Substitutions in a minibinder against YcgZ

The target was the two-component-system connector protein YcgZ from an unclassified Erwinia, or possibly one domain of it.

Target sequence: MRQSGHESENAENHSHFISSPSLPSQQETMGKIVVEILRSGEPLNRKSLCARLLGHLEAASSQEQERHYHQLIELLFGRT

Starting binder sequence: QEEELLLLLEGFFAAVIRETEGNPEEAIEAAAIVMDFLEEFLKSNGISGKSAKSYLRKFRKKYREIRRKAS

Structure prediction before any mutation:
Amino acid sequence: MRQSGHESENAENHSHFISSPSLPSQQETMGKIVVEILRSGEPLNRKSLCARLLGHLEAASSQEQERHYHQLIELLFGRT
Amino acid sequence: QEEELLLLLEGFFAAVIRETEGNPEEAIEAAAIVMDFLEEFLKSNGISGKSAKSYLRKFRKKYREIRRKAS
């Protein structure tokens, strides 16, 4: 698979861009993640959305961040 | 439960518009893709029939607003 090497730079730019004073709302987080997926060229589906949310949950640095992403995952996917 | 999910989905359209502000072509395409995703997502959460039609109508209305602002 040919990759131009943009993925690493893309991740850095997105982190820098997101500098709000507090945790975003659930709606804001969803919008940002969805746009991240679309801009990456990946299809938007349950699998890609769940993978991104899980990635953010694993990267969470505080208990508040963990709860934030966990609640989103439960709300979106906990009804299987 | 259903209320919480709906509020989440409504606000997430607004956030997509905000993230693509200044790039109306991207906003239109993103909204269309999100509409398709939400249809399947509502069905998988057991929201079907009249309830699903009501929510999809709300999302389609927001999509038209995005298109109108882009034109």
């Amino acid at each position: 698979m040919r990759q131009s090497g943009h993925e690493s730079e893309n991740a850095e730019n997105h982190s820098h861009f997101i500098s709000s004073p507090s945790l975003p709302s659930q709606q804001e987080t969803m919008g940002k993640i969805v746009v991240e997926i679309l801009r990456s060229g990946e299809p938007l589906n349950r699998k890609s959305l769940c993978a991104r949310l899980l990635g953010h949950l694993e990267a969470a640095s505080s208990q508040e961040q963990e709860r934030h992403y966990h609640q989103l995952i439960e709300l979106l996917f906990g009804r299987t | 439960q259903e209320e919480e999910l709906l509020l989440l989905l409504e606000g997430f359209f607004a956030a997509v518009i905000r993230e693509t502000e200044g790039n109306p072509e991207e906003a239109i395409e993103a909204a269309a893709i999100v509409m398709d995703f939400l249809e399947e997502f509502l069905k998988s959460n057991g929201i079907s029939g009249k309830s699903a039609k009501s929510y999809l109508r709300k999302f389609r209305k927001k999509y038209r607003e995005i298109r109108r602002k882009a034109s």

The site was mostly helical, with hydrophobic target residues such as M30, V34, L38, L44, L76 and F77 alongside the basic K32, R39 and R46. The 71-residue binder met it with helices 1 and 2. All structures and binding outcomes here were computed, not measured. Each trial modified the best design so far, called the parent, and all substitutions were in the binder.

Trial 1. With G11Y, A15I, E19F and F41Y introduced, predicted affinity fell sharply. The variant could not be placed reliably on the target. In the parent, binder E19 formed a salt bridge with target K32, which phenylalanine cannot do. The small binder residues G11 and A15 grazed target Q27, so added bulk may also have crowded helix 1.

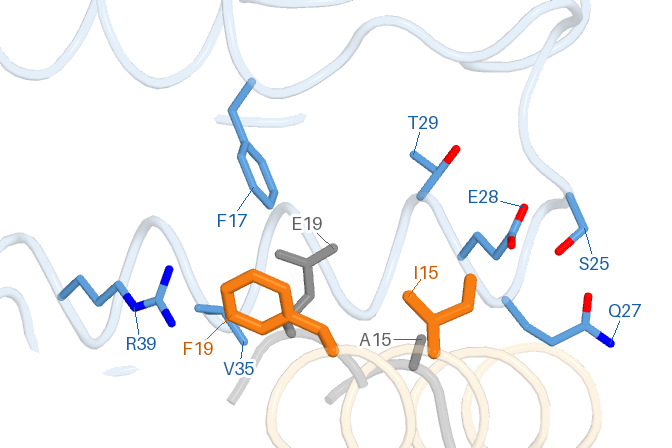
E19F and A15I overlaid on the parent's pose near target Q27, E28, V35 and R39, with old side chains gray, new ones orange and target residues blue. Throughout, dashed lines are the polar contacts of just the one model drawn; the discussion ignores those that don't recur across predictions.

Trial 2. Taken as a set, L5F, V16I, E19L and V34T were predicted to bind less tightly than the parent. No dependable pose emerged. Leucine at binder position 19 again removed the charge that paired with target K32, while V16I enlarged a side chain already resting on target G31, V34 and V35. Either could have contributed.

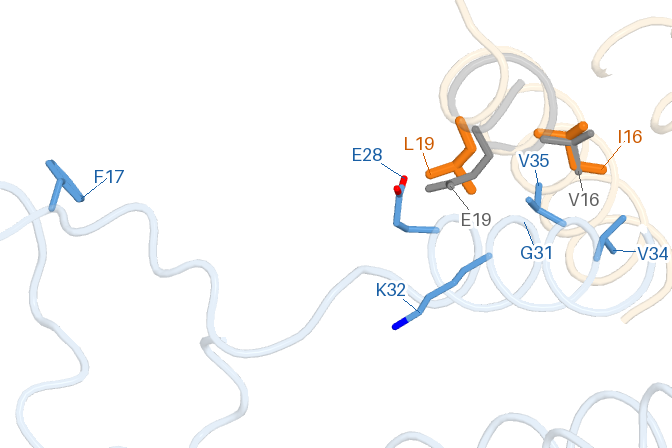
E19L and V16I near target G31, K32, V34 and V35.

Trial 3. Judged against the parent, F12L, E26K and F41R diminished predicted binding. The pose was uncertain, but charge repulsion was a plausible cause. E26K turned the salt-bridge partner of target R39 positive, and F41R put another positive charge where a ring had lain against target R46, L76 and F77.

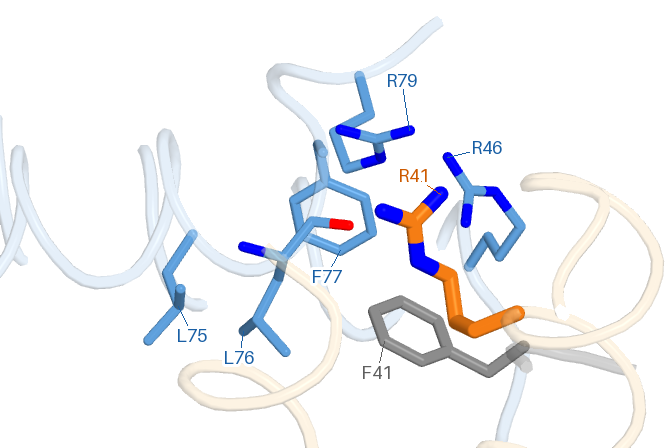
F41R overlaid on the parent's pose near target R46, L76 and F77.

Trial 4. When L5V, G11E and F12M were introduced, modelled binding held about steady, and the parent was retained. Binder V5 still touched target L75, and M12 kept target M30 and V34, suggesting that both positions tolerated other hydrophobic side chains. Binder E11 settled against target Q27 and binder E19 gained a salt bridge to target R39, perhaps offsetting losses that included the backbone hydrogen bond from binder L7 to target Q27.

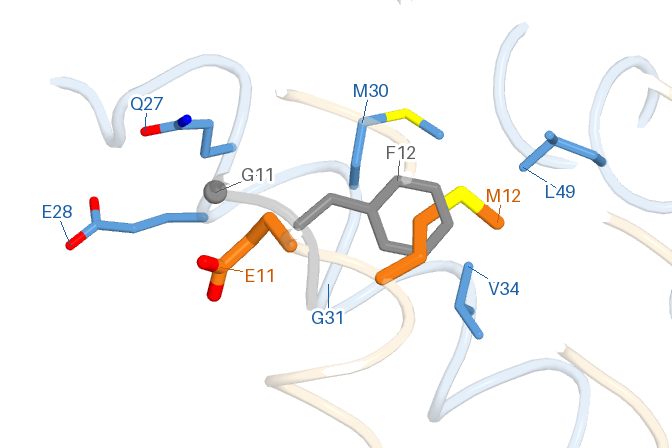
F12M and G11E near target Q27, M30 and V34.

Trial 5. The outcome for Q1P, E26Q, I33L and F41K was looser predicted binding than the parent's. The complex had no trustworthy arrangement. As in trial 3, the binder lost the acid facing target R39 and gained a positive charge near target R46, probably a poor match for this basic surface.

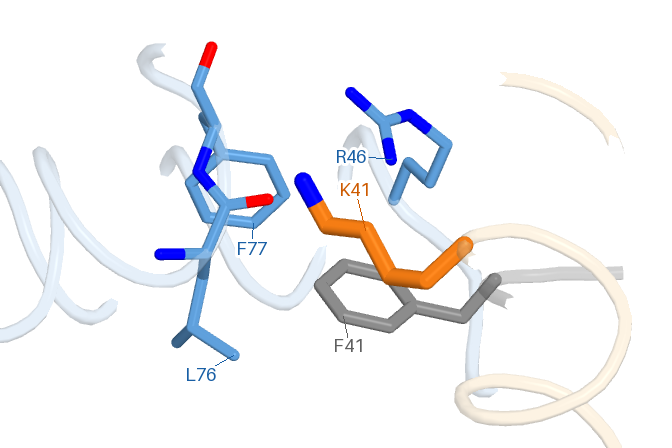
F41K overlaid on the parent's pose near target R46, L76 and F77.

Trial 6. Under V16A, interaction with the target was predicted to be disfavoured. The binder's valine had covered target G31, V34 and V35, and with alanine no clear pose was found. Its two extra methyl groups probably filled the hollow beside the target's glycine.

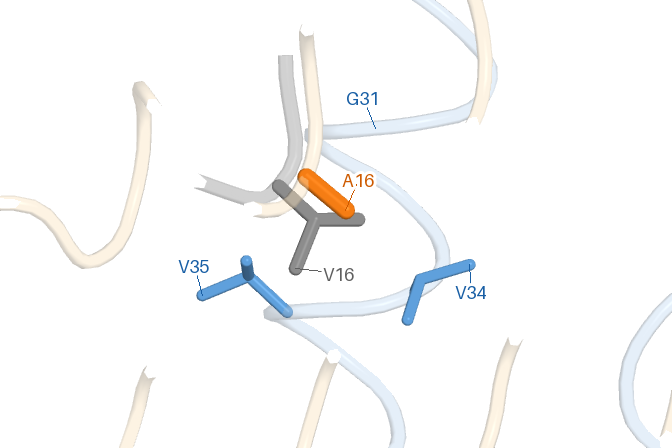
V16A near target G31, V34 and V35.

Trial 7. With E29Q, F37L, E40D and S44R introduced, predicted affinity rose, and this variant became the parent. The pose shifted. Binder positions 29 and 40 had lacked stable contacts, but Q29 now lay against target L38 and D40 formed a salt bridge with target R46. Binder F37 had touched target L44, N45 and L49, whereas L37 met R46, L49 and F77. S44R traded a hydrogen bond to target R46 for bonds to the backbone of target L76 and G78, a role suited to arginine's reach and multiple donors. Helix 1 also rearranged its contacts, and no single substitution could be credited.

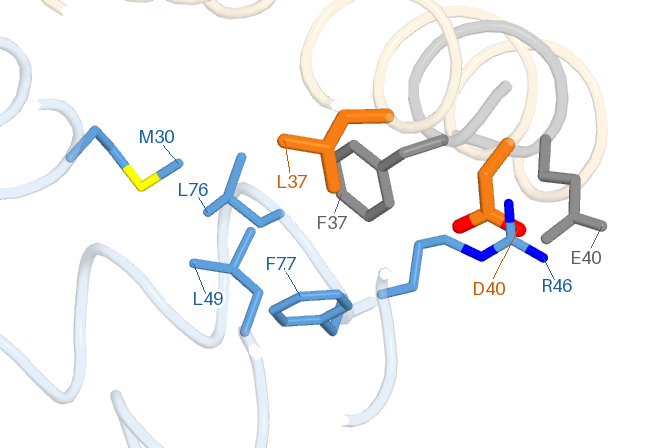
F37L and E40D near target R46, L49 and F77, with the old binder overlaid on the new pose.

Trial 8. Taken together, T20K, Q29K, A30I and D40Q were predicted to bind far less tightly than the parent. No reliable pose remained. D40Q removed a charge paired with target R46, the lysines replaced residues near hydrophobic target L38, and A30I added bulk beside target V34 and L44. Any of these might have hurt.

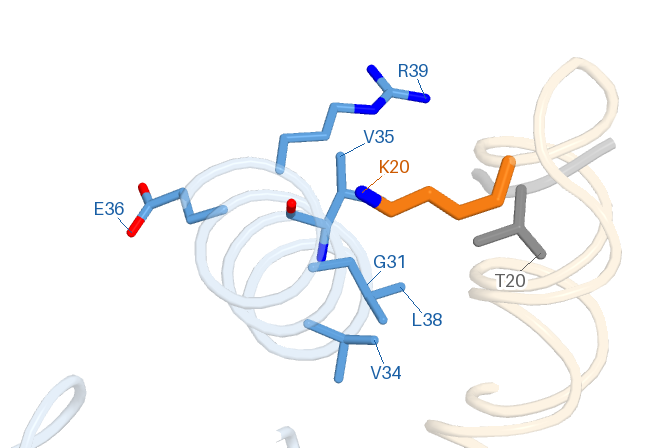
T20K overlaid on the parent's pose near target V35, L38 and R39.

Trial 9. Judged against the parent, D36E made little difference to predicted binding and was not kept. Binder D36 had formed a salt bridge with target R46, which the longer glutamate only brushed. That bridge appeared dispensable, perhaps because binder D40 still paired with the same arginine.

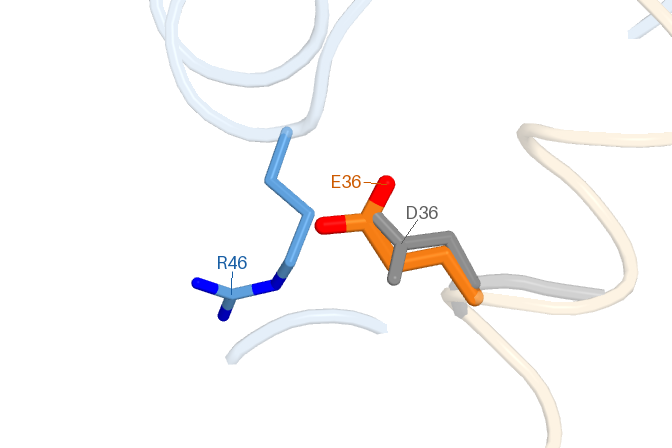
D36E beside target R46.

Trial 10. Introducing A30W gave much looser modelled binding. The binder's alanine had lightly touched target V34 and L44, and the variant had no credible pose. The light contact probably marked a narrow gap, too small for an indole ring.

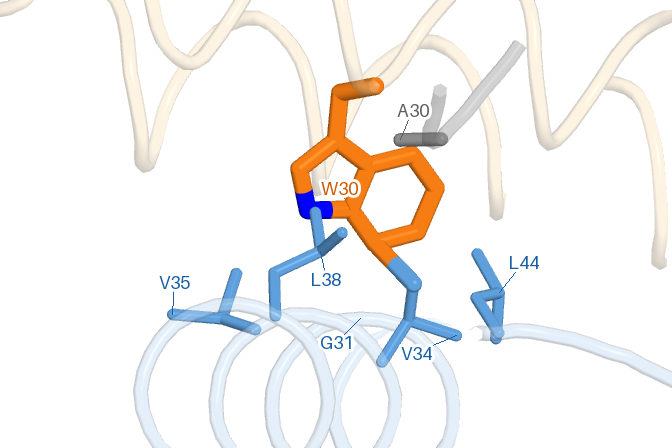
A30W near target V34, L38 and L44.

Trial 11. The outcome for F12I was tighter predicted binding, and it was carried forward. The binder's phenylalanine had spread across target Q26, Q27, M30, L72 and L76, while isoleucine touched only M30. Further along, binder E19 gained packing against target V35, and binder E26 against target R39. The more compact side chain may have let the rest of the interface seat better.

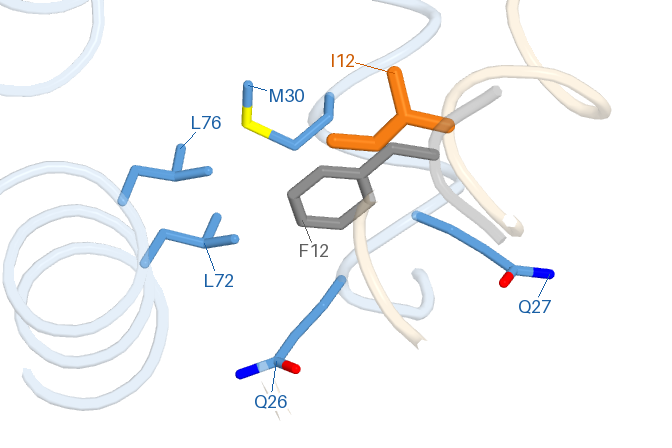
F12I near target Q26, Q27, M30, L72 and L76.

Trial 12. Under I12K, D36R and L37I, the computed interaction was strongly disfavoured. The binder's placement was unresolved. I12K put a charge where isoleucine had met hydrophobic target M30, and D36R likely turned attraction to target R46 into repulsion. The altered branching at binder position 37 may also have fitted target L49 and F77 poorly.

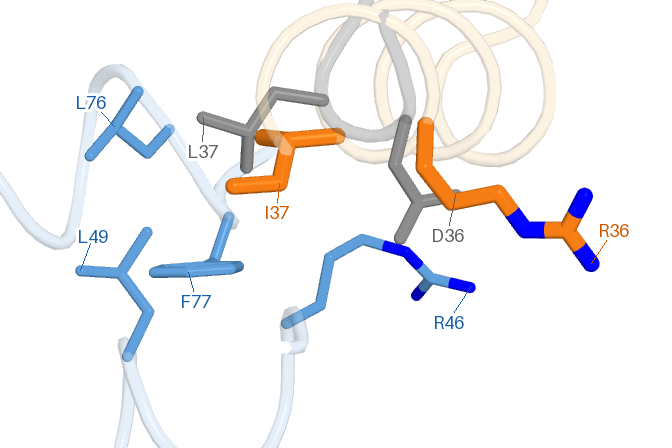
L37I and D36R overlaid on the parent's pose near target R46, L49 and F77.

Trial 13. With I33V introduced, predicted affinity fell steeply. Binder I33 had reached target V34, L44, N45 and R46, whereas valine kept only L44 and N45. So large a cost for one carbon suggested that this position needed to span the target's loop and the helices on either side.

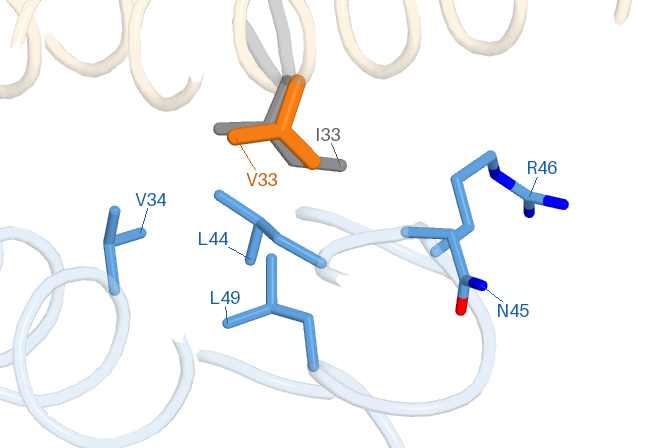
I33V near target V34, L44, N45 and R46.

Trial 14. Taken as a whole, the L8Q, R44K and N45Y variant was predicted to bind far less tightly than the parent. Binder L8 had nestled among target Q26, Q27, L75 and L76, but polar glutamine only skimmed L75. Binder R44 had hydrogen-bonded to the backbone of target L76, F77 and G78, while lysine, lacking the broad guanidinium group, held only L76. N45Y lost a hydrogen bond to target T80. All three gave up contacts, so the cost may have been shared.

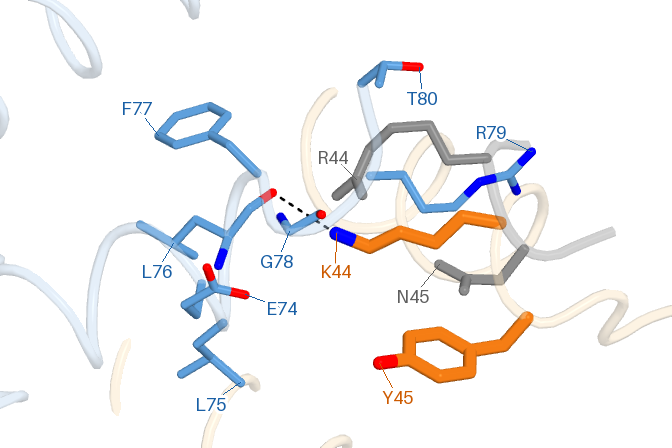
R44K and N45Y near target L76, F77, G78 and T80.

Trial 15. Judged against the parent, L5Y, I12A and D40E greatly diminished predicted binding. Binder Y5 kept leucine's contacts with target L75 and L76. However, binder A12 scarcely reached target M30, and binder E40 touched target R46 without a salt bridge. Binder D36 lost its bridge to that arginine too, and binder R44 came close to it. Reduced packing and uncompensated positive charge were plausible causes.

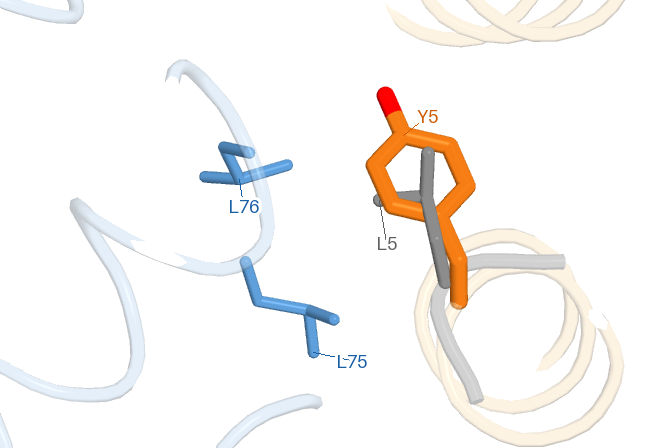
L5Y beside target L75 and L76.

Trial 16. When F41Y, K50R and S51A were introduced, modelled binding tightened, and all three were kept. None of these positions made lasting target contact before or after, binder position 41 having left the interface by this stage. Binder L8 gained packing against target L72, but the contacts did not otherwise explain the improvement.

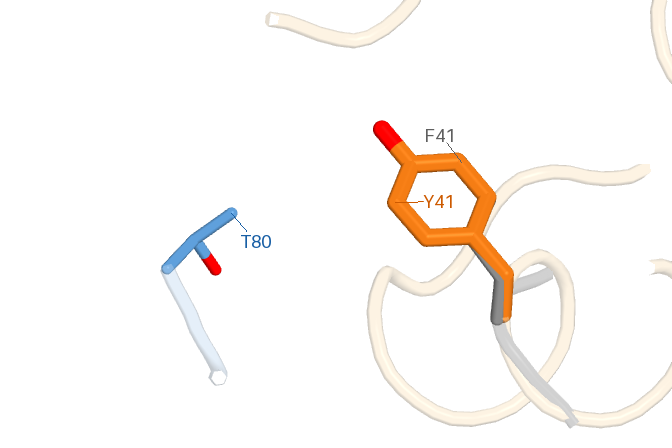
F41Y shown with target T80.

Trial 17. The outcome for L9N, G11A and K53R was far looser predicted binding. There was no firm pose to interpret. Binder L9 had lightly touched target L76, binder G11 had grazed target Q27, and binder K53 had no stable contact. Lost hydrophobicity at position 9 may have mattered, while simple crowding at position 11 seemed less likely given the glutamate tolerated in trial 4, albeit in an earlier pose.

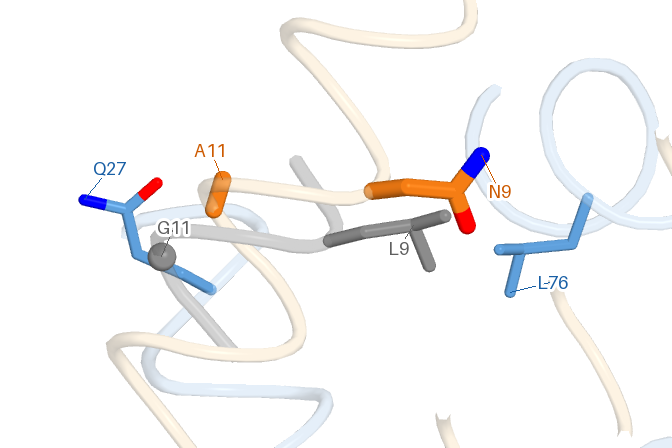
G11A and L9N overlaid on the parent's pose near target Q27 and L76.

Trial 18. Under D36E, S54R and R60E, the predicted interaction was strongly disfavoured. Binder position 36 still touched target R46, and the two helix 3 positions remained out of contact. Yet binder E26 lost packing against target R39, and binder I33 against target V34. Since D36E alone had been neutral on an earlier parent, an indirect effect from helix 3 seemed possible.

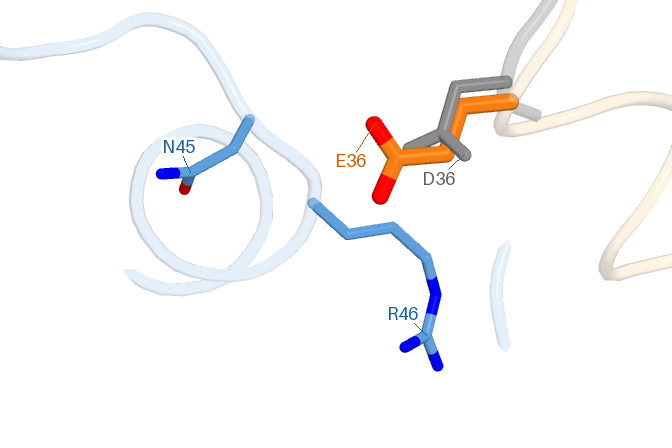
D36E near target N45 and R46.

The best design came from trial 16 and was predicted, with a confidently modelled interface, to bind far better than the start. It carried F12I, E29Q, F37L, E40D, F41Y, S44R, K50R and S51A.

Final binder sequence: QEEELLLLLEGIFAAVIRETEGNPEEAIQAAAIVMDLLEDYLKRNGISGRAAKSYLRKFRKKYREIRRKAS

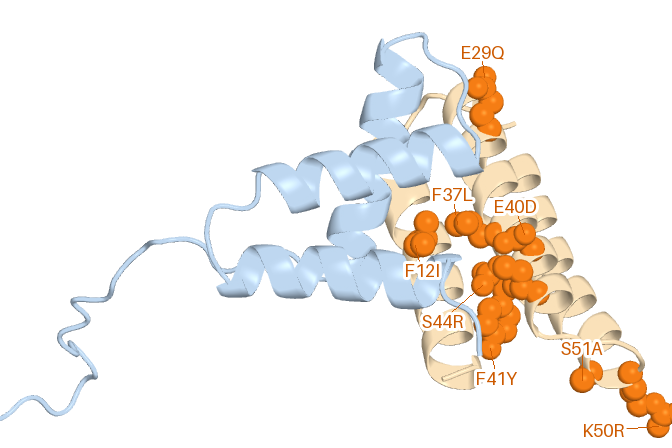
The final complex, with the target pale blue, the binder pale orange and side chains that differ from the start as orange spheres.

The predictions favoured a binder with closely sized aliphatic side chains: L8 against target L72 and L76, I12 against target M30, V16 against target V34, I33 spanning target V34 to R46, and L37 against target L49 and F77. Single substitutions supported positions 12, 16 and 33 most directly. Around this core, and on the weaker evidence of combined substitutions, they favoured acids at binder positions 26 and 40 for target R39 and R46, glutamate at binder position 19, and arginine at binder position 44 to hydrogen-bond with the target backbone from L76 to G78. They argued against shrinking binder position 16 or 33 or adding bulk at 30, and probably against polar side chains at 8 or 12 and positive charges facing the target's arginines.